The target is a DUF806 family protein from Weissella.

Target sequence: MSLLKEAKNLVRANANWAKTVYLNVVDVKQLDSNETSILIRNSTSSPTDYGSNQFHTYQGSIQVQIFLGLHASFDLEEKLIELLKVFNQEGWRILDTKPAIPDPDTHQLTATILVSKTKEAF

Starting minibinder sequence: MSLLDRLLRRLGGRSRYSVAAFEEFLKNASSYSSQVALAIAAEYYALFLEKKDKRGAIRFARRILEIVKDDPERRRDVERLLREIERSQ

All structures here, and all verdicts on how a replacement affects binding, are computed rather than measured.

## Variant 1: R10K

Swap in R10K and the design ends up a weaker binder in the prediction. Arg10, in the binder's first helix, rests against target Pro99 and Ile101, and with lysine the binder has no reliable placement. Both side chains are positive, so charge alone seems insufficient; arginine's flat guanidinium group may cover this nonpolar patch better. The starting design remains the incumbent, the best so far.

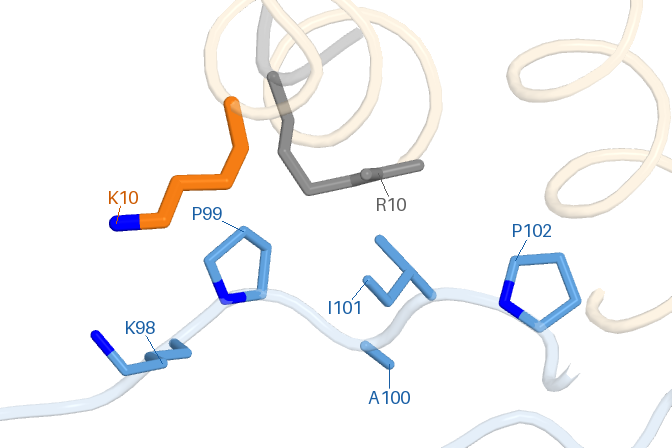
R10K is shown near target Pro99 and Ile101, with the old side chain gray, the new one orange and target residues blue. These views use one predicted model apiece and draw its polar contacts as dashes; a bond that most other predictions lack is treated as absent in the text.

## Variant 2: R10F

The R10F variant shows better predicted binding. Phenylalanine meets the same target residues as arginine, Pro99 and Ile101. An aromatic ring plausibly suits these hydrocarbon side chains, offering a broad surface with no charge to pull out of water. This variant becomes the incumbent.

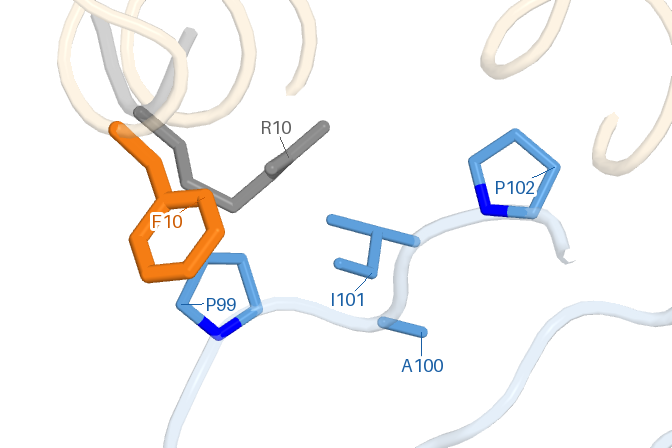
R10F is shown beside target Pro99, Ala100, Ile101 and Pro102.

## Variant 3: I85A

The prediction for I85A: strongly affinity-reducing. Ile85, in the binder's fifth helix, has no lasting contact with the target, yet shortening it leaves the complex uncertain. Interface contacts do not explain this, though the larger side chain may support the binder's own fold. The incumbent keeps Ile85.

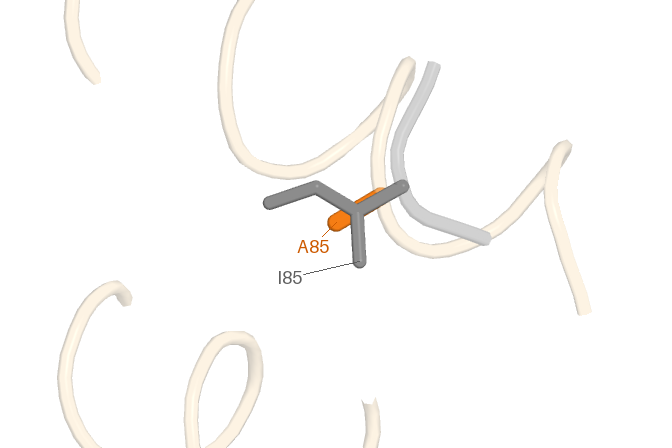
I85A is shown, with no target residue near enough to draw.

## Variant 4: F10Y+E24R+L65A

Introduced into the binder, F10Y+E24R+L65A gives a predicted affinity that is severely compromised, with no dependable binding geometry. In the incumbent, Phe10 covers target Pro99 and Ile101, Glu24 in helix 2 hydrogen-bonds to target His107, and Leu65 in helix 4 makes no stable target contact. The added hydroxyl, the charge reversal or lost internal packing could each be responsible. None is carried forward.

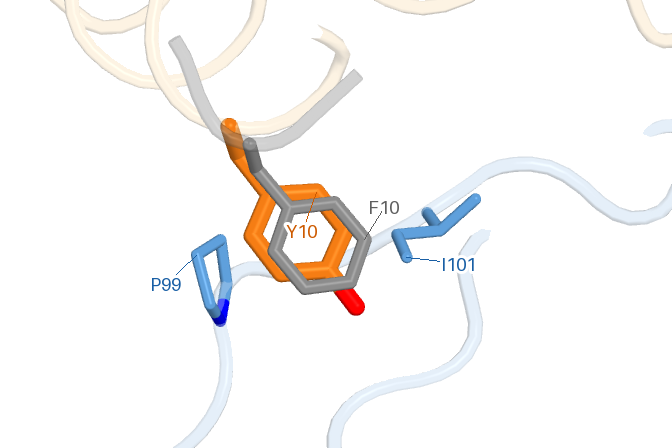
F10Y is shown beside target Pro99 and Ile101.

## Variant 5: F10R+G12S+A61F

Swap in F10R+G12S+A61F and the design is predicted to be a stronger binder. The restored Arg10 lies against target Pro99 and Ile101, as phenylalanine does. Binder positions 12, in a loop, and 61, in helix 4, have no persistent target contact before or after.

Since arginine alone fares worse than phenylalanine, the gain probably comes from Ser12, Phe61 or both, perhaps through the binder's fold. All three replacements pass into the new incumbent.

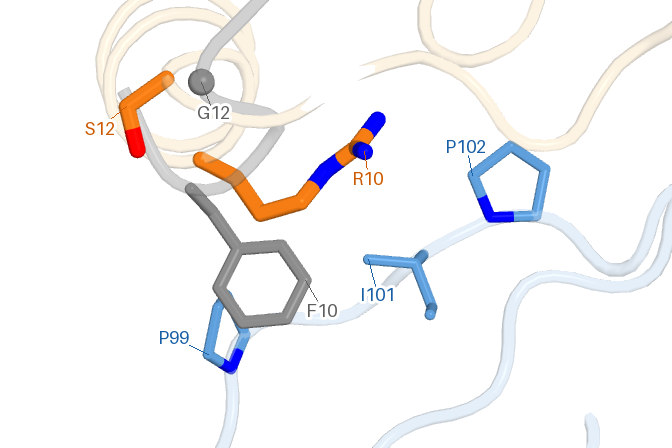
F10R and G12S are shown with target Pro99, Ile101 and Pro102.

## Variant 6: E24A+F25L+R74Y

The E24A+F25L+R74Y variant shows much poorer computed binding and cannot be placed reliably. The incumbent engages target His107 through a hydrogen bond from Glu24 and contact with Phe25, while its Arg74, in helix 5, forms a salt bridge with target Asp75. The replacements remove a hydrogen-bond acceptor, an aromatic ring and a positive charge at once, so their costs cannot be separated. The incumbent stands.

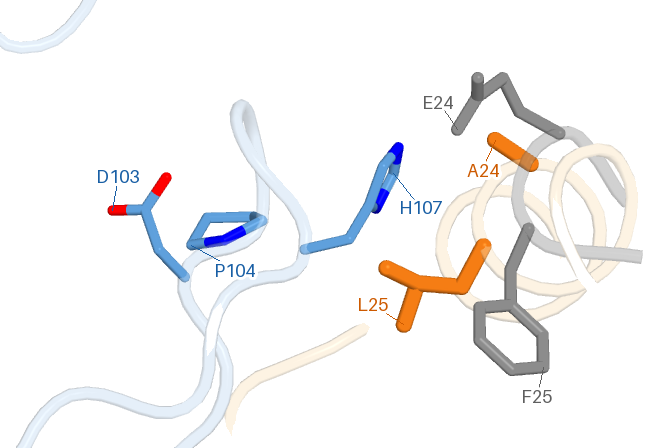
E24A and F25L are shown near target Asp103, Pro104 and His107.

## Variant 7: R10E

R10E is computed to be strongly affinity-reducing. Glu10 still touches target Pro99 and Ile101, and binder Arg6 and Leu7 gain contacts with those two residues, respectively. However, binder Glu24 loses its hydrogen bond to target His107. A carboxylate is probably costly to hold against a nonpolar patch, so keeping a contact need not mean keeping its benefit. The incumbent is unchanged.

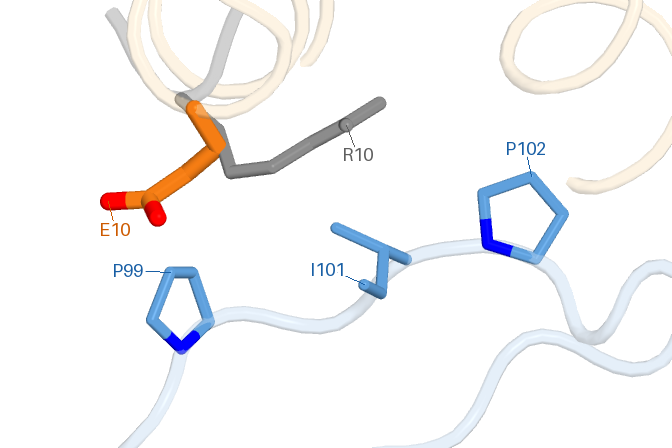
R10E is shown beside target Pro99, Ile101 and Pro102.

## Variant 8: R6L

Introduced into the binder, R6L gives a modelled affinity that is sharply reduced. Arg6, in helix 1, forms a salt bridge with target Glu77. Leucine can supply neither the charge nor the side-chain hydrogen bonds, and the bound arrangement becomes uncertain. This lone replacement suggests that the ion pair matters, and Arg6 stays.

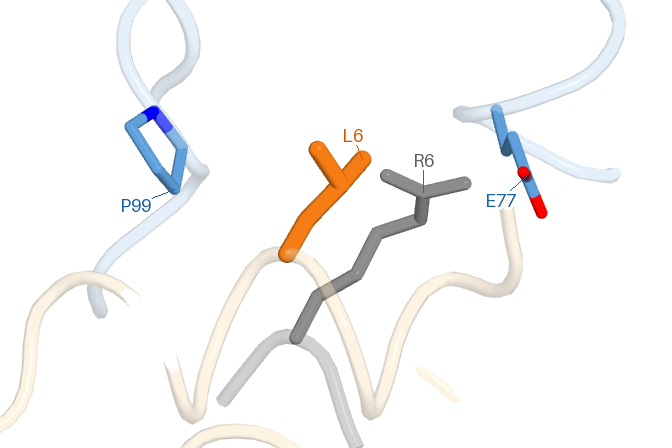
R6L is shown with target Glu77 and Pro99.

## Variant 9: Y17E+A21V+Y32T

Swap in Y17E+A21V+Y32T and the design ends up a far weaker predicted binder, without a well-defined complex. The incumbent's loop residue Tyr17 nestles against target Pro102, Asp103, Pro104 and His107, hydrogen-bonding to the Asp103 backbone and to His107. Binder Ala21, in helix 2, grazes target Pro104 and His107, and binder Tyr32, in another loop, leans on target Leu70 and His71.

Losing two aromatic rings is a plausible cause, although valine might also crowd its neighbours. The set is discarded.

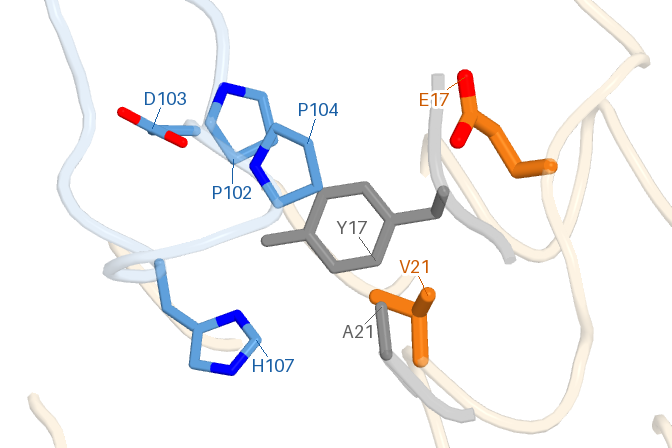
Y17E and A21V are overlaid on the incumbent's pose near target Pro102, Asp103, Pro104 and His107.

## Variant 10: Q35W

The Q35W variant shows far poorer predicted binding, and its position on the target is unresolved. Gln35, in binder helix 3, contacts target Leu68 and Leu109 and hydrogen-bonds to the backbone of target Phe74 and Leu76. Glutamine's amide can both donate and accept hydrogen bonds. Tryptophan's bulky indole has only an NH donor and probably cannot reproduce that fit. Gln35 is retained.

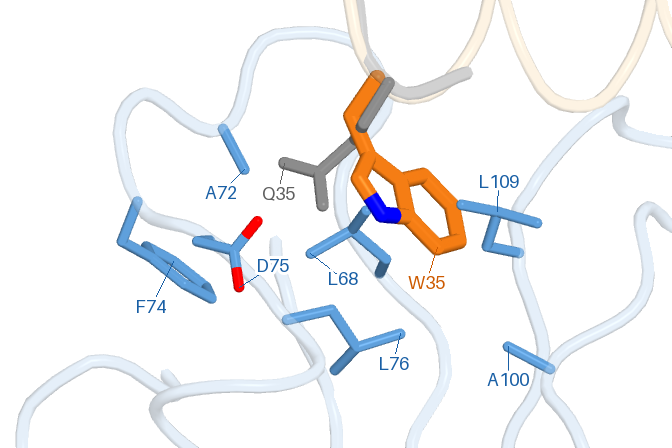
Q35W is overlaid on the incumbent's pose among target Leu68, Phe74, Leu76 and Leu109.

## Variant 11: A21R+Q35E+E43G

The prediction for A21R+Q35E+E43G: strongly affinity-reducing, with no trustworthy placement. Arginine adds bulk where binder Ala21 just brushes target Pro104 and His107. Glutamate lacks the amide donor of binder Gln35, which bonds to the target backbone at Phe74 and Leu76. Glycine removes the binder Glu43 side chain that meets target Pro102, and may loosen helix 3. Any of these could contribute, and none is kept.

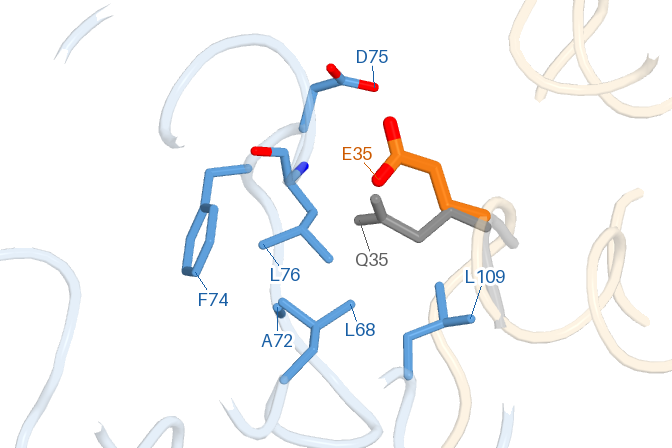
Q35E is overlaid on the incumbent's pose near target Leu68, Phe74, Asp75 and Leu76.

## Variant 12: L7W+Y17L+E24S

Introduced together, L7W+Y17L+E24S gives an expected affinity that is badly compromised, and no clear complex emerges. Binder Leu7, in helix 1, only skims target Ala100, and tryptophan needs more room. Binder Tyr17 and Glu24 both hydrogen-bond to target His107; a leucine side chain cannot, and serine may be too short. Weaker engagement of that histidine is one possible explanation. The incumbent holds.

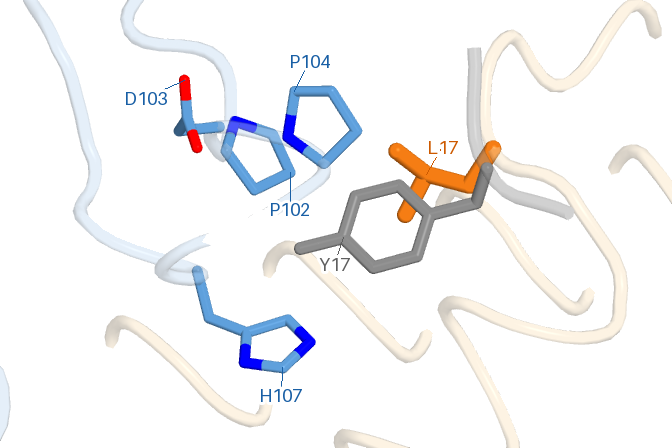
Y17L is shown with target Pro102, Asp103, Pro104 and His107.

## Variant 13: E43Q

Swap in E43Q and the design is modelled as a much weaker binder. Gln43 sits against target Pro102 just as glutamate does, while elsewhere the binder's loop residue Ser33 loses its hydrogen bond to the backbone of target Ala72. The local contacts do not account for so large a drop. Since the two side chains have similar shapes, the negative charge may matter indirectly. Glu43 stays.

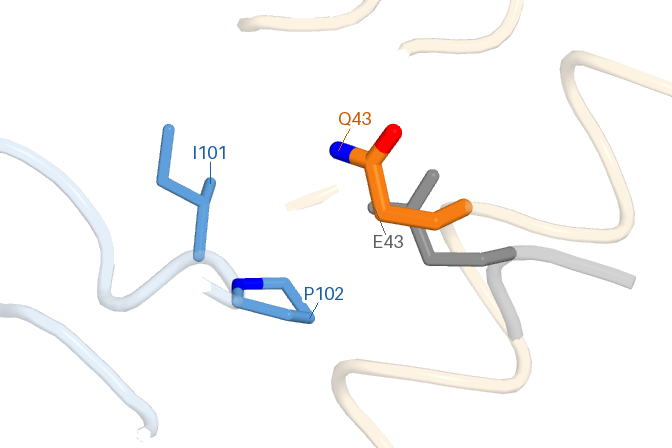
E43Q is shown beside target Ile101 and Pro102.

## Variant 14: R10F

The R10F variant, now made alongside Ser12 and Phe61, shows better computed binding. Phe10 takes over arginine's contacts with target Pro99 and Ile101. Binder Leu7 gains contact with target Ile101 and binder Gln35 with target Asp75, while binder Arg16 loses contact with target Pro104.

The same replacement helps in two backgrounds, supporting the inference that this patch prefers an uncharged, hydrophobic ring. This variant becomes the incumbent.

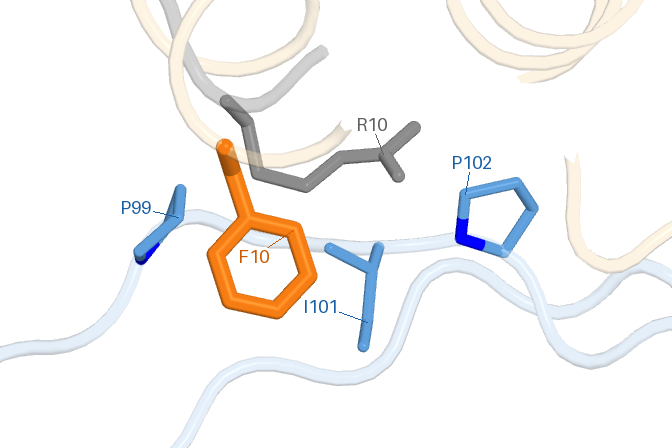
R10F is shown with target Pro99, Ile101 and Pro102.

## Variant 15: Y17L+F25H+Y32L

Y17L+F25H+Y32L is predicted to be strongly affinity-reducing, leaving the binding geometry in doubt. Leu17 lacks the ring and hydroxyl that tyrosine presents to target Pro102, Asp103, Pro104 and His107. Binder His25 is smaller and more polar than the phenylalanine beside target His107, and binder Leu32 replaces the ring against target Leu70 and His71. Reduced aromatic surface may be the common problem, but no single replacement can be blamed. All three are dropped.

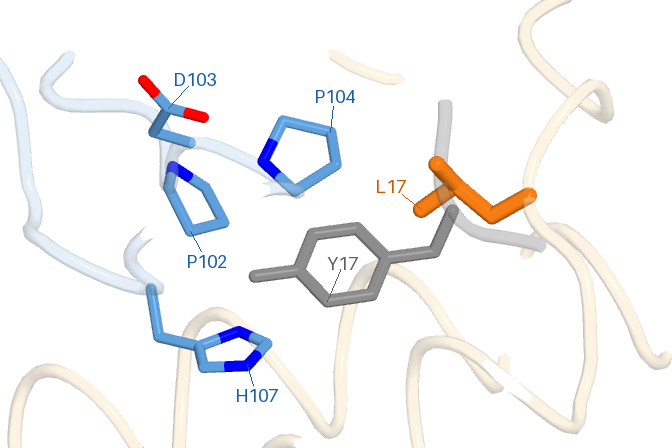
Y17L is overlaid on the incumbent's pose beside target Pro102, Asp103, Pro104 and His107.

## Variant 16: Q35M

Introduced into the binder, Q35M gives a predicted affinity that is greatly diminished. Gln35 touches target Leu68 and Asp75 and bonds to the backbone of Phe74 and Leu76. Methionine touches target Asp75 and Leu76 but makes neither hydrogen bond, and binder Ser33 loses its bond to the target Ala72 backbone. Methionine is close to glutamine in size, so the amide itself appears important. The incumbent keeps it.

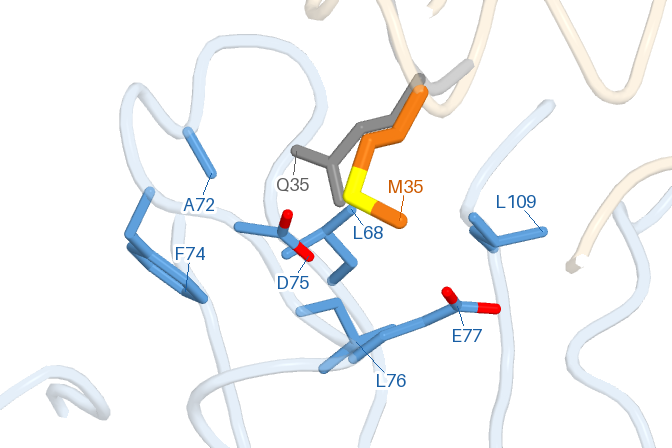
Q35M is shown among target Leu68, Ala72, Phe74, Asp75 and Leu76.

## Variant 17: R16E+F25L+Q35Y

Swap in R16E+F25L+Q35Y and the expected result is a far weaker binder with no settled placement. The incumbent's loop residue Arg16 lies along target Ile101 and hydrogen-bonds to the Pro102 backbone. The variant reverses that charge, removes the ring beside target His107 and exchanges the amide at binder position 35 for a bulky phenol. The other results at position 35 make Q35Y a suspect, though it is not isolated here. The incumbent remains.

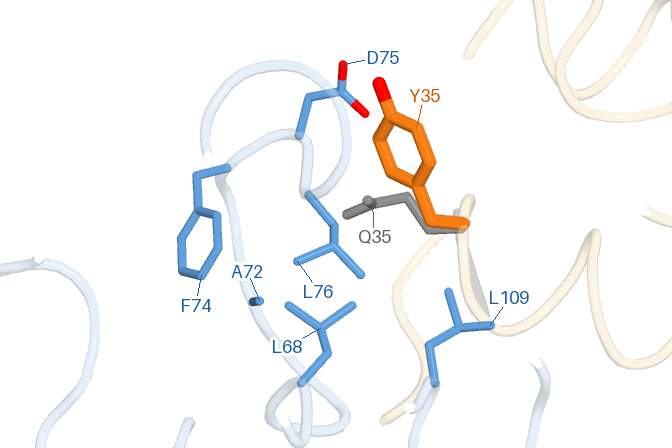
Q35Y is overlaid on the incumbent's pose near target Leu68, Phe74, Asp75 and Leu76.

## The resulting design

The best design overall is variant 14, which differs from the start by R10F+G12S+A61F. It is predicted to bind far better than the start, and its interface is modelled with confidence.

Final sequence: MSLLDRLLRFLSGRSRYSVAAFEEFLKNASSYSSQVALAIAAEYYALFLEKKDKRGAIRFFRRILEIVKDDPERRRDVERLLREIERSQ

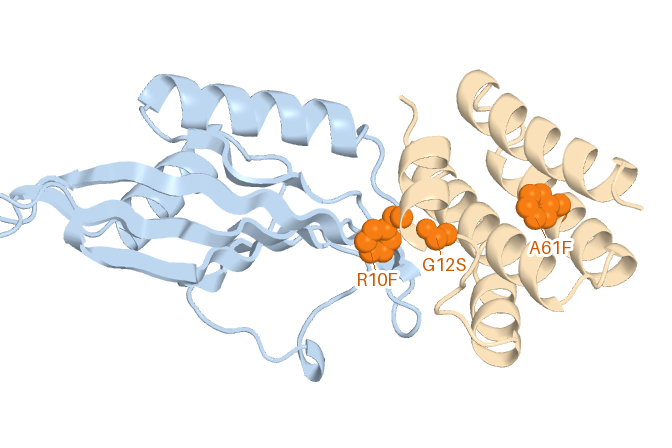
The whole final complex is shown with the target pale blue, the binder pale orange and the side chains that differ from the start as orange spheres.

## What this target wants

The predictions favor a hydrophobic ring at binder position 10, covering target Pro99 and Ile101. Phenylalanine outperforms arginine, which outperforms lysine and glutamate. Single replacements also support three polar binder residues: Arg6 for its salt bridge to target Glu77, Gln35 for its hydrogen bonds to the target backbone at Phe74 and Leu76, and Glu43 beside target Pro102, for reasons that remain unclear.

The favored designs surround target His107 with binder Tyr17, Glu24 and Phe25, lay binder Tyr32 against target Leu70 and His71, and pair binder Arg74 with target Asp75. Evidence for each of these side chains is less direct, because they change only in combinations. Away from the target, the predictions favor keeping binder Ile85 and including Ser12 and Phe61, whose separate contributions are unknown.

The predictions argue against a negative charge at binder position 10, against trading the amide at 35 for hydrophobic bulk, and against removing several interface rings at once. Even seemingly conservative replacements deserve caution, since R10K lowers predicted binding and E43Q lowers it greatly.